The binder covers a patch of helices and loops on an NAD(P)H-dependent oxidoreductase from Halobacteria, where aromatic and other nonpolar side chains lie among arginines and acids.

Target sequence: MTESESNSDSATDSEARPDGGLEQPIRVAAVCGSLRDESYTHVALERALEAANRAGAETDLIDLRELDLPLYDADVDRSEAGDAEELATRVREADAILLGSPMYHGSYSSPLKAALDYCGFDEFEDKTVGLLTVAGGAFPVTTLEHLRSVCRSLNAWVIPHQAAIANSHSAFEDGAFVDPDLEERIATLGRRAVQYANIEPDPDSFESDQNVGARGK

Starting design, a 66-residue minibinder that meets this patch with two helices: SKSEEYVQKIIDLFMEESDEEVEEYQKIIQFAEENGESVDPEELEAFEDFVEEIKQNRKRLERILE

Structure prediction before any mutation:
Amino acid sequence: MTESESNSDSATDSEARPDGGLEQPIRVAAVCGSLRDESYTHVALERALEAANRAGAETDLIDLRELDLPLYDADVDRSEAGDAEELATRVREADAILLGSPMYHGSYSSPLKAALDYCGFDEFEDKTVGLLTVAGGAFPVTTLEHLRSVCRSLNAWVIPHQAAIANSHSAFEDGAFVDPDLEERIATLGRRAVQYANIEPDPDSFESDQNVGARGK
Amino acid sequence: SKSEEYVQKIIDLFMEESDEEVEEYQKIIQFAEENGESVDPEELEAFEDFVEEIKQNRKRLERILE
């Protein structure tokens, strides 16, 4: 039984419309694994988060350039490792995460790996994750799968829609996407992060959908 | 209920988009075969892992309906 349907006079067809619209907004965070001053990864993640925001989400762009993240050292507590605890908290509090990285040597970036090393099951188990990669050349198949492998080991829920920007030096002009189909694919990634964040794929989640666990706790 | 209908829509979307991504990987394999070359072993492994991930995540989603 839908609420307030008797007075609705618009056919609002929003893919990001959470159940009835009276709950806390979905939070989508993006972790940008590029440290470059002019980052295509950063531009693409901003566009995906803009689409998530238009779909009703609150957004958080975690720019690893702005955090002091030392190399992961298992003998150092996270609370003593620069900004690692801030990173983990921001990831943990999000309902969905976008992981964005340039391709370096067929894989994702070392800053992103360091960020992931500070995260565990508290941050990623059953978390909705979307992937974005940027390559100077051909389609970055192995980079995407390396990220899926890490997320799998953290028991995250990685959505099948993924965004890959091949031939990145030709993909942008004056900070804008050249190809509108590519831009639409990036925007779709943001929308899907919101849509899938409303679903908790835990084996017990259907019987507990009365509690708000799917909202990222 | 609304929850069940919404979850079913998400499962349908998951399968549609999973099929689309599988097709992209298959194009890589087909291109190599059409040129008389073997597929890069790392790319073949990535494809196999992706297919297995789809299977596992479909089960997780379907359990929500049970």

Nothing here is measured: every structure and outcome is a prediction. Each candidate mutates the binder and is compared with the running best, initially the starting design.

## Candidate 1

Q: What does E21->D do in helix 1?

A: Predicted affinity decreases sharply. E21 forms a salt bridge with target R185 and a hydrogen bond with target Q162. Aspartate, one carbon shorter, may not reach, though the mutant cannot be placed reliably.

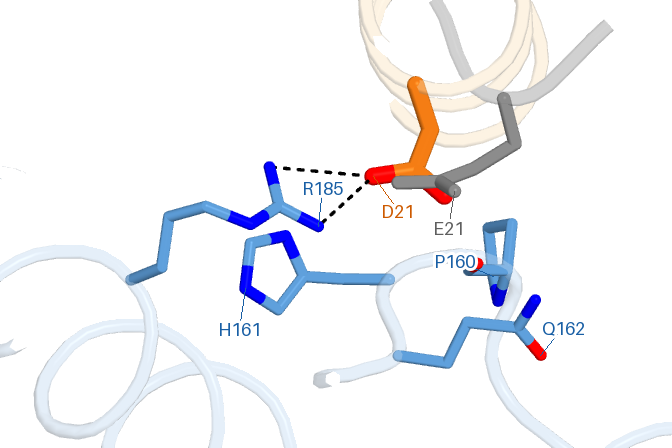
E21->D by target Q162 and R185, with the old side chain gray, the new one orange and target residues blue. In every panel, a dashed line is a polar contact in that particular model; only those that persist from model to model count as bonds in the text.

## Candidate 2

Q: How do L13->A, E17->K and I28->T fare in helix 1?

A: This is a far poorer predicted binder, with no dependable binding mode. L13 rests against target R192 and Y196, E17 pairs with that arginine, and I28 grazes target V141. Lysine may repel R192, but the three effects cannot be separated.

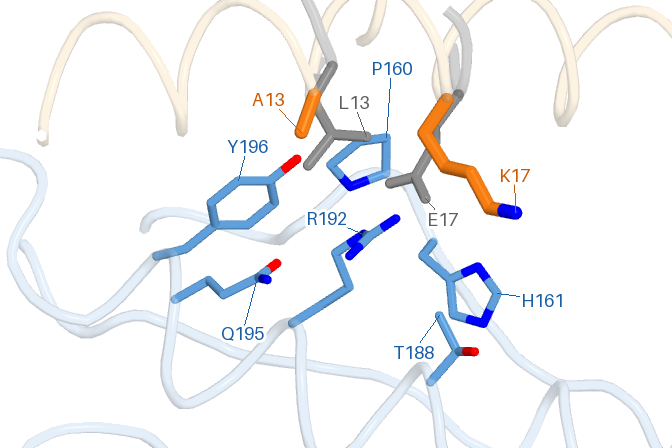
E17->K and L13->A by target P160, R192 and Y196.

## Candidate 3

Q: What about E4->Y in helix 1, with E43->W and I64->D in helix 2?

A: They are expected to reduce affinity. Position 4 still lacks a steady partner, and position 43 keeps target V141. I64 nestles against target E200, P201 and F206, whereas aspartate only brushes target I199 and E200, so lost packing is a plausible cause.

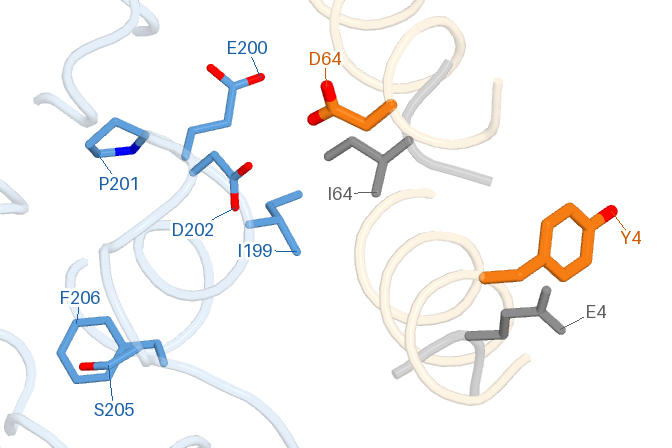
I64->D and E4->Y with target I199, E200, P201 and F206.

## Candidate 4

Q: What follows from A46->S in helix 2?

A: Predicted affinity decreases. Both side chains sit against target E145, so the contacts do not explain it. Serine's weaker preference for helices may contribute.

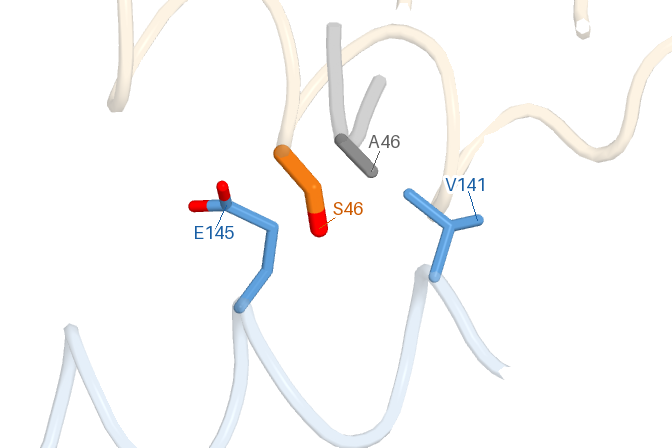
A46->S by target V141 and E145.

## Candidate 5

Q: What if E21->D comes with E43->N and I64->L?

A: The trio is predicted to diminish binding greatly, and its placement is uncertain. E43 ordinarily meets target V141, and I64 the region around target P201. Shortening E21, the partner of target R185, could suffice, as it does alone.

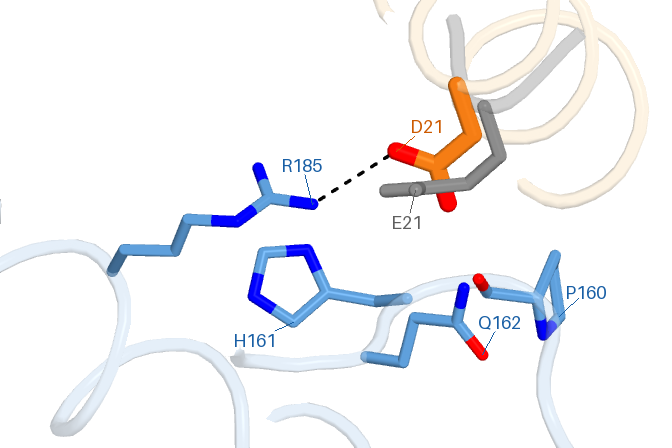
E21->D by target H161, Q162 and R185.

## Candidate 6

Q: How does L61->V fare, late in helix 2?

A: It gives a poorer predicted binder. Valine still touches target W157, but binder N57 loses that contact, while binder E17 gains a hydrogen bond to target Y196. The shorter, branched side chain may disturb packing around the tryptophan.

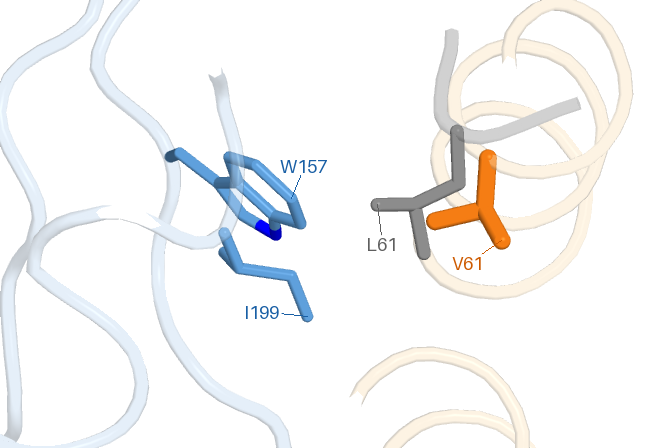
L61->V by target W157 and I199.

## Candidate 7

Q: What do I10->V and F14->E in helix 1 do with L65->I in helix 2?

A: Predicted affinity decreases steeply, and no convincing complex emerges. I10 lies against target Y196 and I199, and F14 against target W157, P160 and Y196; L65 has no steady partner. Placing a charge among those rings is the likeliest problem.

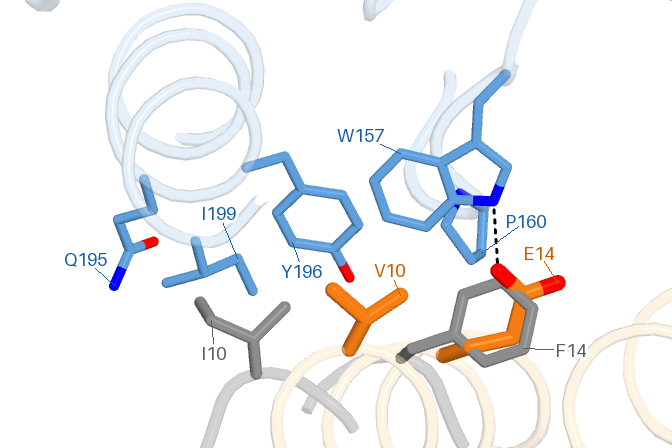
F14->E and I10->V by target W157, P160, Y196 and I199.

## Candidate 8

Q: And E43->A, F50->L and E53->K, all in helix 2?

A: They are expected to reduce affinity severely, leaving the binder's position unresolved. E43 meets target V141, F50 leans on target R148, and E53 forms salt bridges with target R148 and R152. Reversing the charge beside two arginines probably contributes.

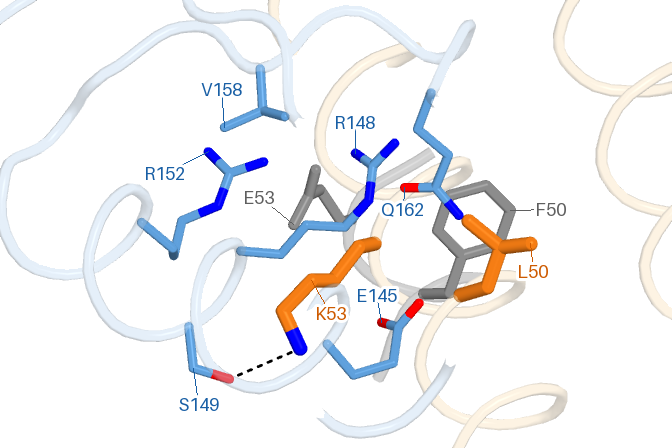
E53->K and F50->L by target R148 and R152.

## Candidate 9

Q: What does E24->L do in helix 1?

A: Predicted affinity increases. Glutamate has no lasting contact, whereas leucine settles against target F139, and the binder shifts. Covering that aromatic ring with a nonpolar side chain plausibly explains the gain. This becomes the running best, and E24->L carries forward.

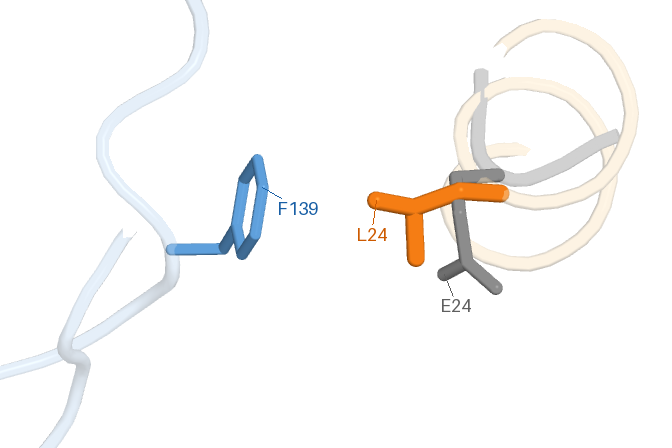
E24->L by target F139.

## Candidate 10

Q: How does F14->H fare in helix 1?

A: It is predicted to diminish binding. Histidine keeps target P160 and Y196, including the backbone hydrogen bond to the latter, but loses target W157. A smaller, more polar ring seems to fill this site less well.

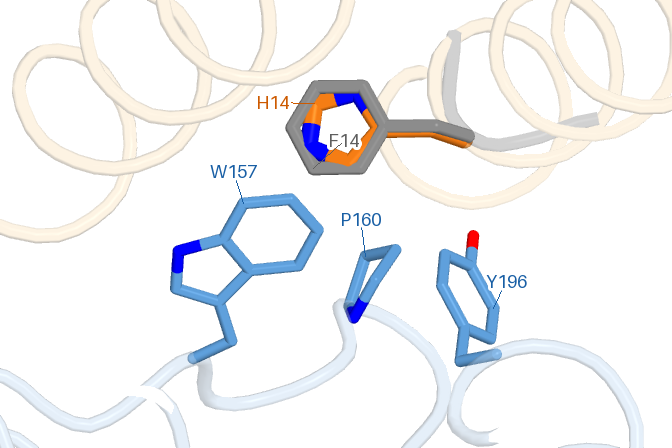
F14->H by target W157, P160 and Y196.

## Candidate 11

Q: What about S1->I, at the binder's N-terminus?

A: Predicted affinity is about the same. Neither residue engages the target steadily, though binder Y6 loses contact with target N198. The mutation is not kept.

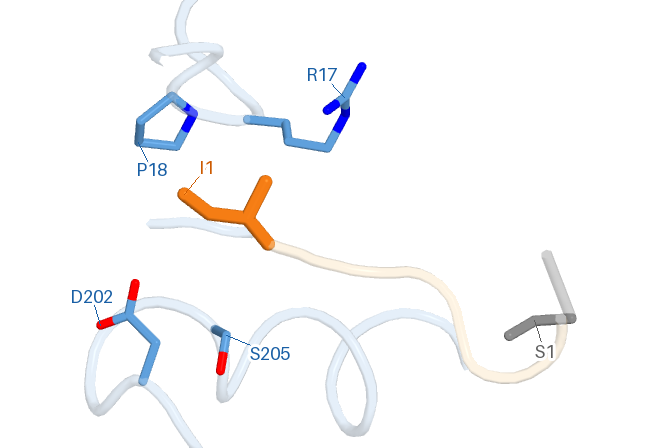
S1->I, with the old binder overlaid on the new pose, and target R17, P18, D202 and S205.

## Candidate 12

Q: What follows from E4->R, early in helix 1?

A: Predicted binding hardly changes. Neither side chain has a regular target partner, which may be why either charge is tolerated. E4 stays.

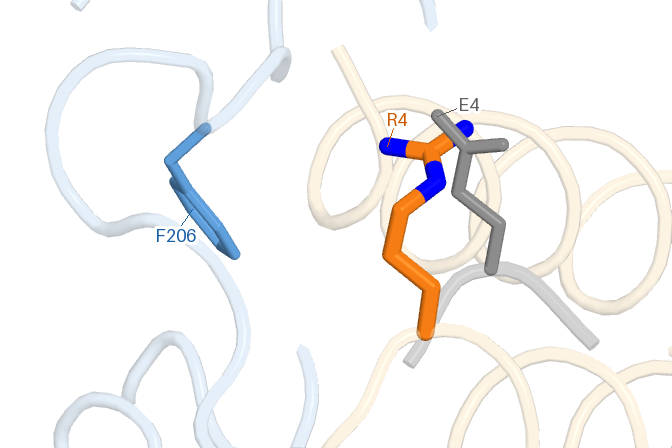
E4->R with target F206.

## Candidate 13

Q: How does S1->G fare with E53->D and N57->L in helix 2?

A: The result is a much poorer predicted binder. Position 1 remains free, D53 keeps the salt bridges to target R148 and R152, and L57 still meets target W157.

However, the binder shifts, gaining contacts with target F139, T142 and H161, while binder F14 leaves target W157, binder E43 leaves target V141, and binder E21 loses its hydrogen bond to target Q162. That rearrangement may be costly, but no single mutation can be blamed.

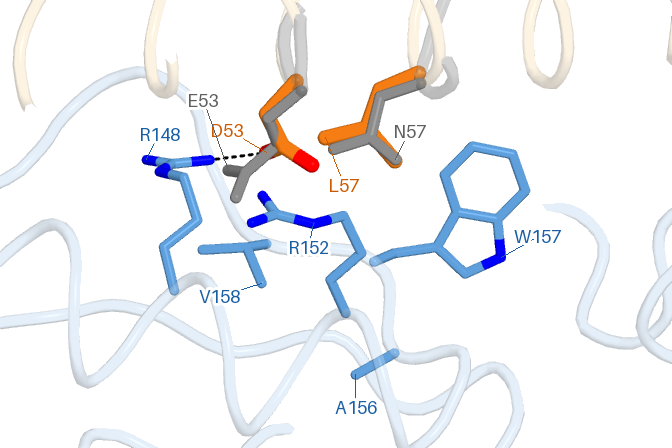
E53->D and N57->L by target R148, R152 and W157.

## Candidate 14

Q: What do Y6->Q, F14->W and Y25->Q do in helix 1?

A: Together they are predicted to boost binding, and all three enter the running best. W14 retains phenylalanine's contacts and adds target V158, I159 and I199. Q6 gives up target Q195 and N198, and Q25 only skims tyrosine's former partners, target V141 and Q162.

As the binder shifts, its E17 meets target H161, and its S18 and E21 meet target P160. Its L24 leaves target F139, and E21's hydrogen bond to target Q162 goes. Tryptophan's broader packing may drive the gain, but it is never tested alone.

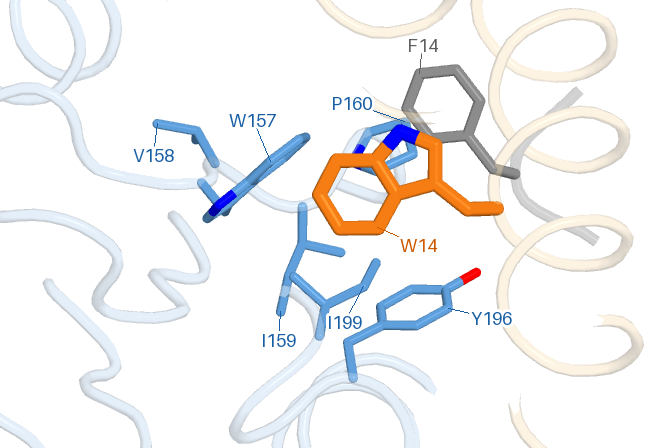
F14->W by target W157, V158, I159, P160, Y196 and I199.

## Candidate 15

Q: What about L13->E in helix 1?

A: It is expected to reduce affinity. Glutamate trades packing against target R192 and Y196 for a hydrogen bond to target Q195, and binder W14 and L61 both lose target I199. The new bond apparently cannot repay the lost packing.

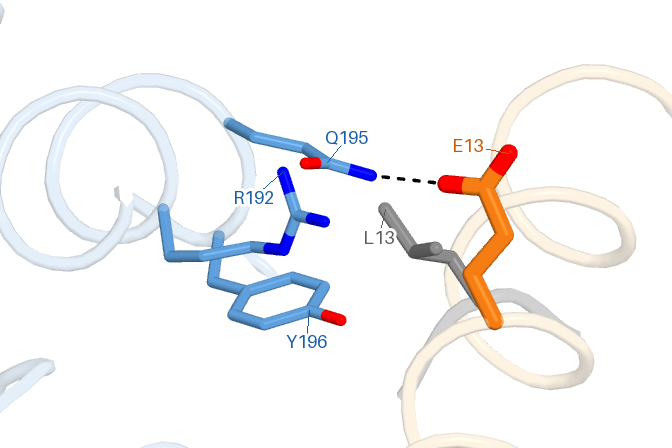
L13->E by target R192, Q195 and Y196.

## Candidate 16

Q: How does D49->K fare in helix 2?

A: Predicted affinity is essentially unchanged. Lysine removes a like-charge pairing with target E145 while still touching it, suggesting that this repulsion costs little. D49 stays.

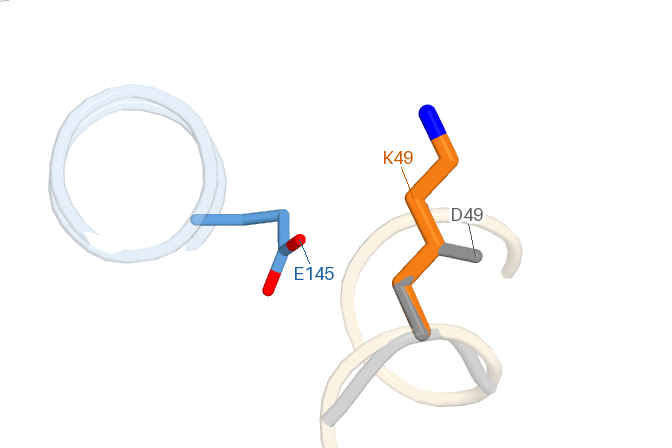
D49->K by target E145.

## The overall best

Candidate 14, carrying Y6->Q, F14->W, E24->L and Y25->Q, is a far better predicted binder than the starting design.

Final sequence: SKSEEQVQKIIDLWMEESDEEVELQQKIIQFAEENGESVDPEELEAFEDFVEEIKQNRKRLERILE

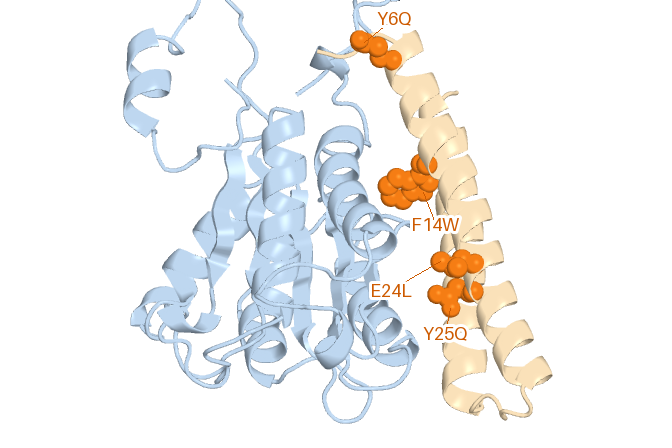
The final complex, with the target pale blue, the binder pale orange and side chains that differ from the start as orange spheres.

## What this target wants

The predictions favor a large aromatic at binder position 14, against target W157, P160 and Y196. Around it, they favor nonpolar packing from leucines at 13 and 61, and probably isoleucine at 64. Alanine is preferred to serine at 46, and leucine to glutamate at 24, although binder I28 is what covers target F139 in the final complex.

They also favor acids facing the arginines: binder E21 for target R185, binder E17 for target R192, and binder E53 for target R148 and R152. Only position 21 is tested alone, and there glutamate's length appears to matter.

The predictions argue against shortening or reversing these acids, and against smaller or polar residues in the nonpolar patch. Single mutations at binder positions 1, 4 and 49 make little predicted difference.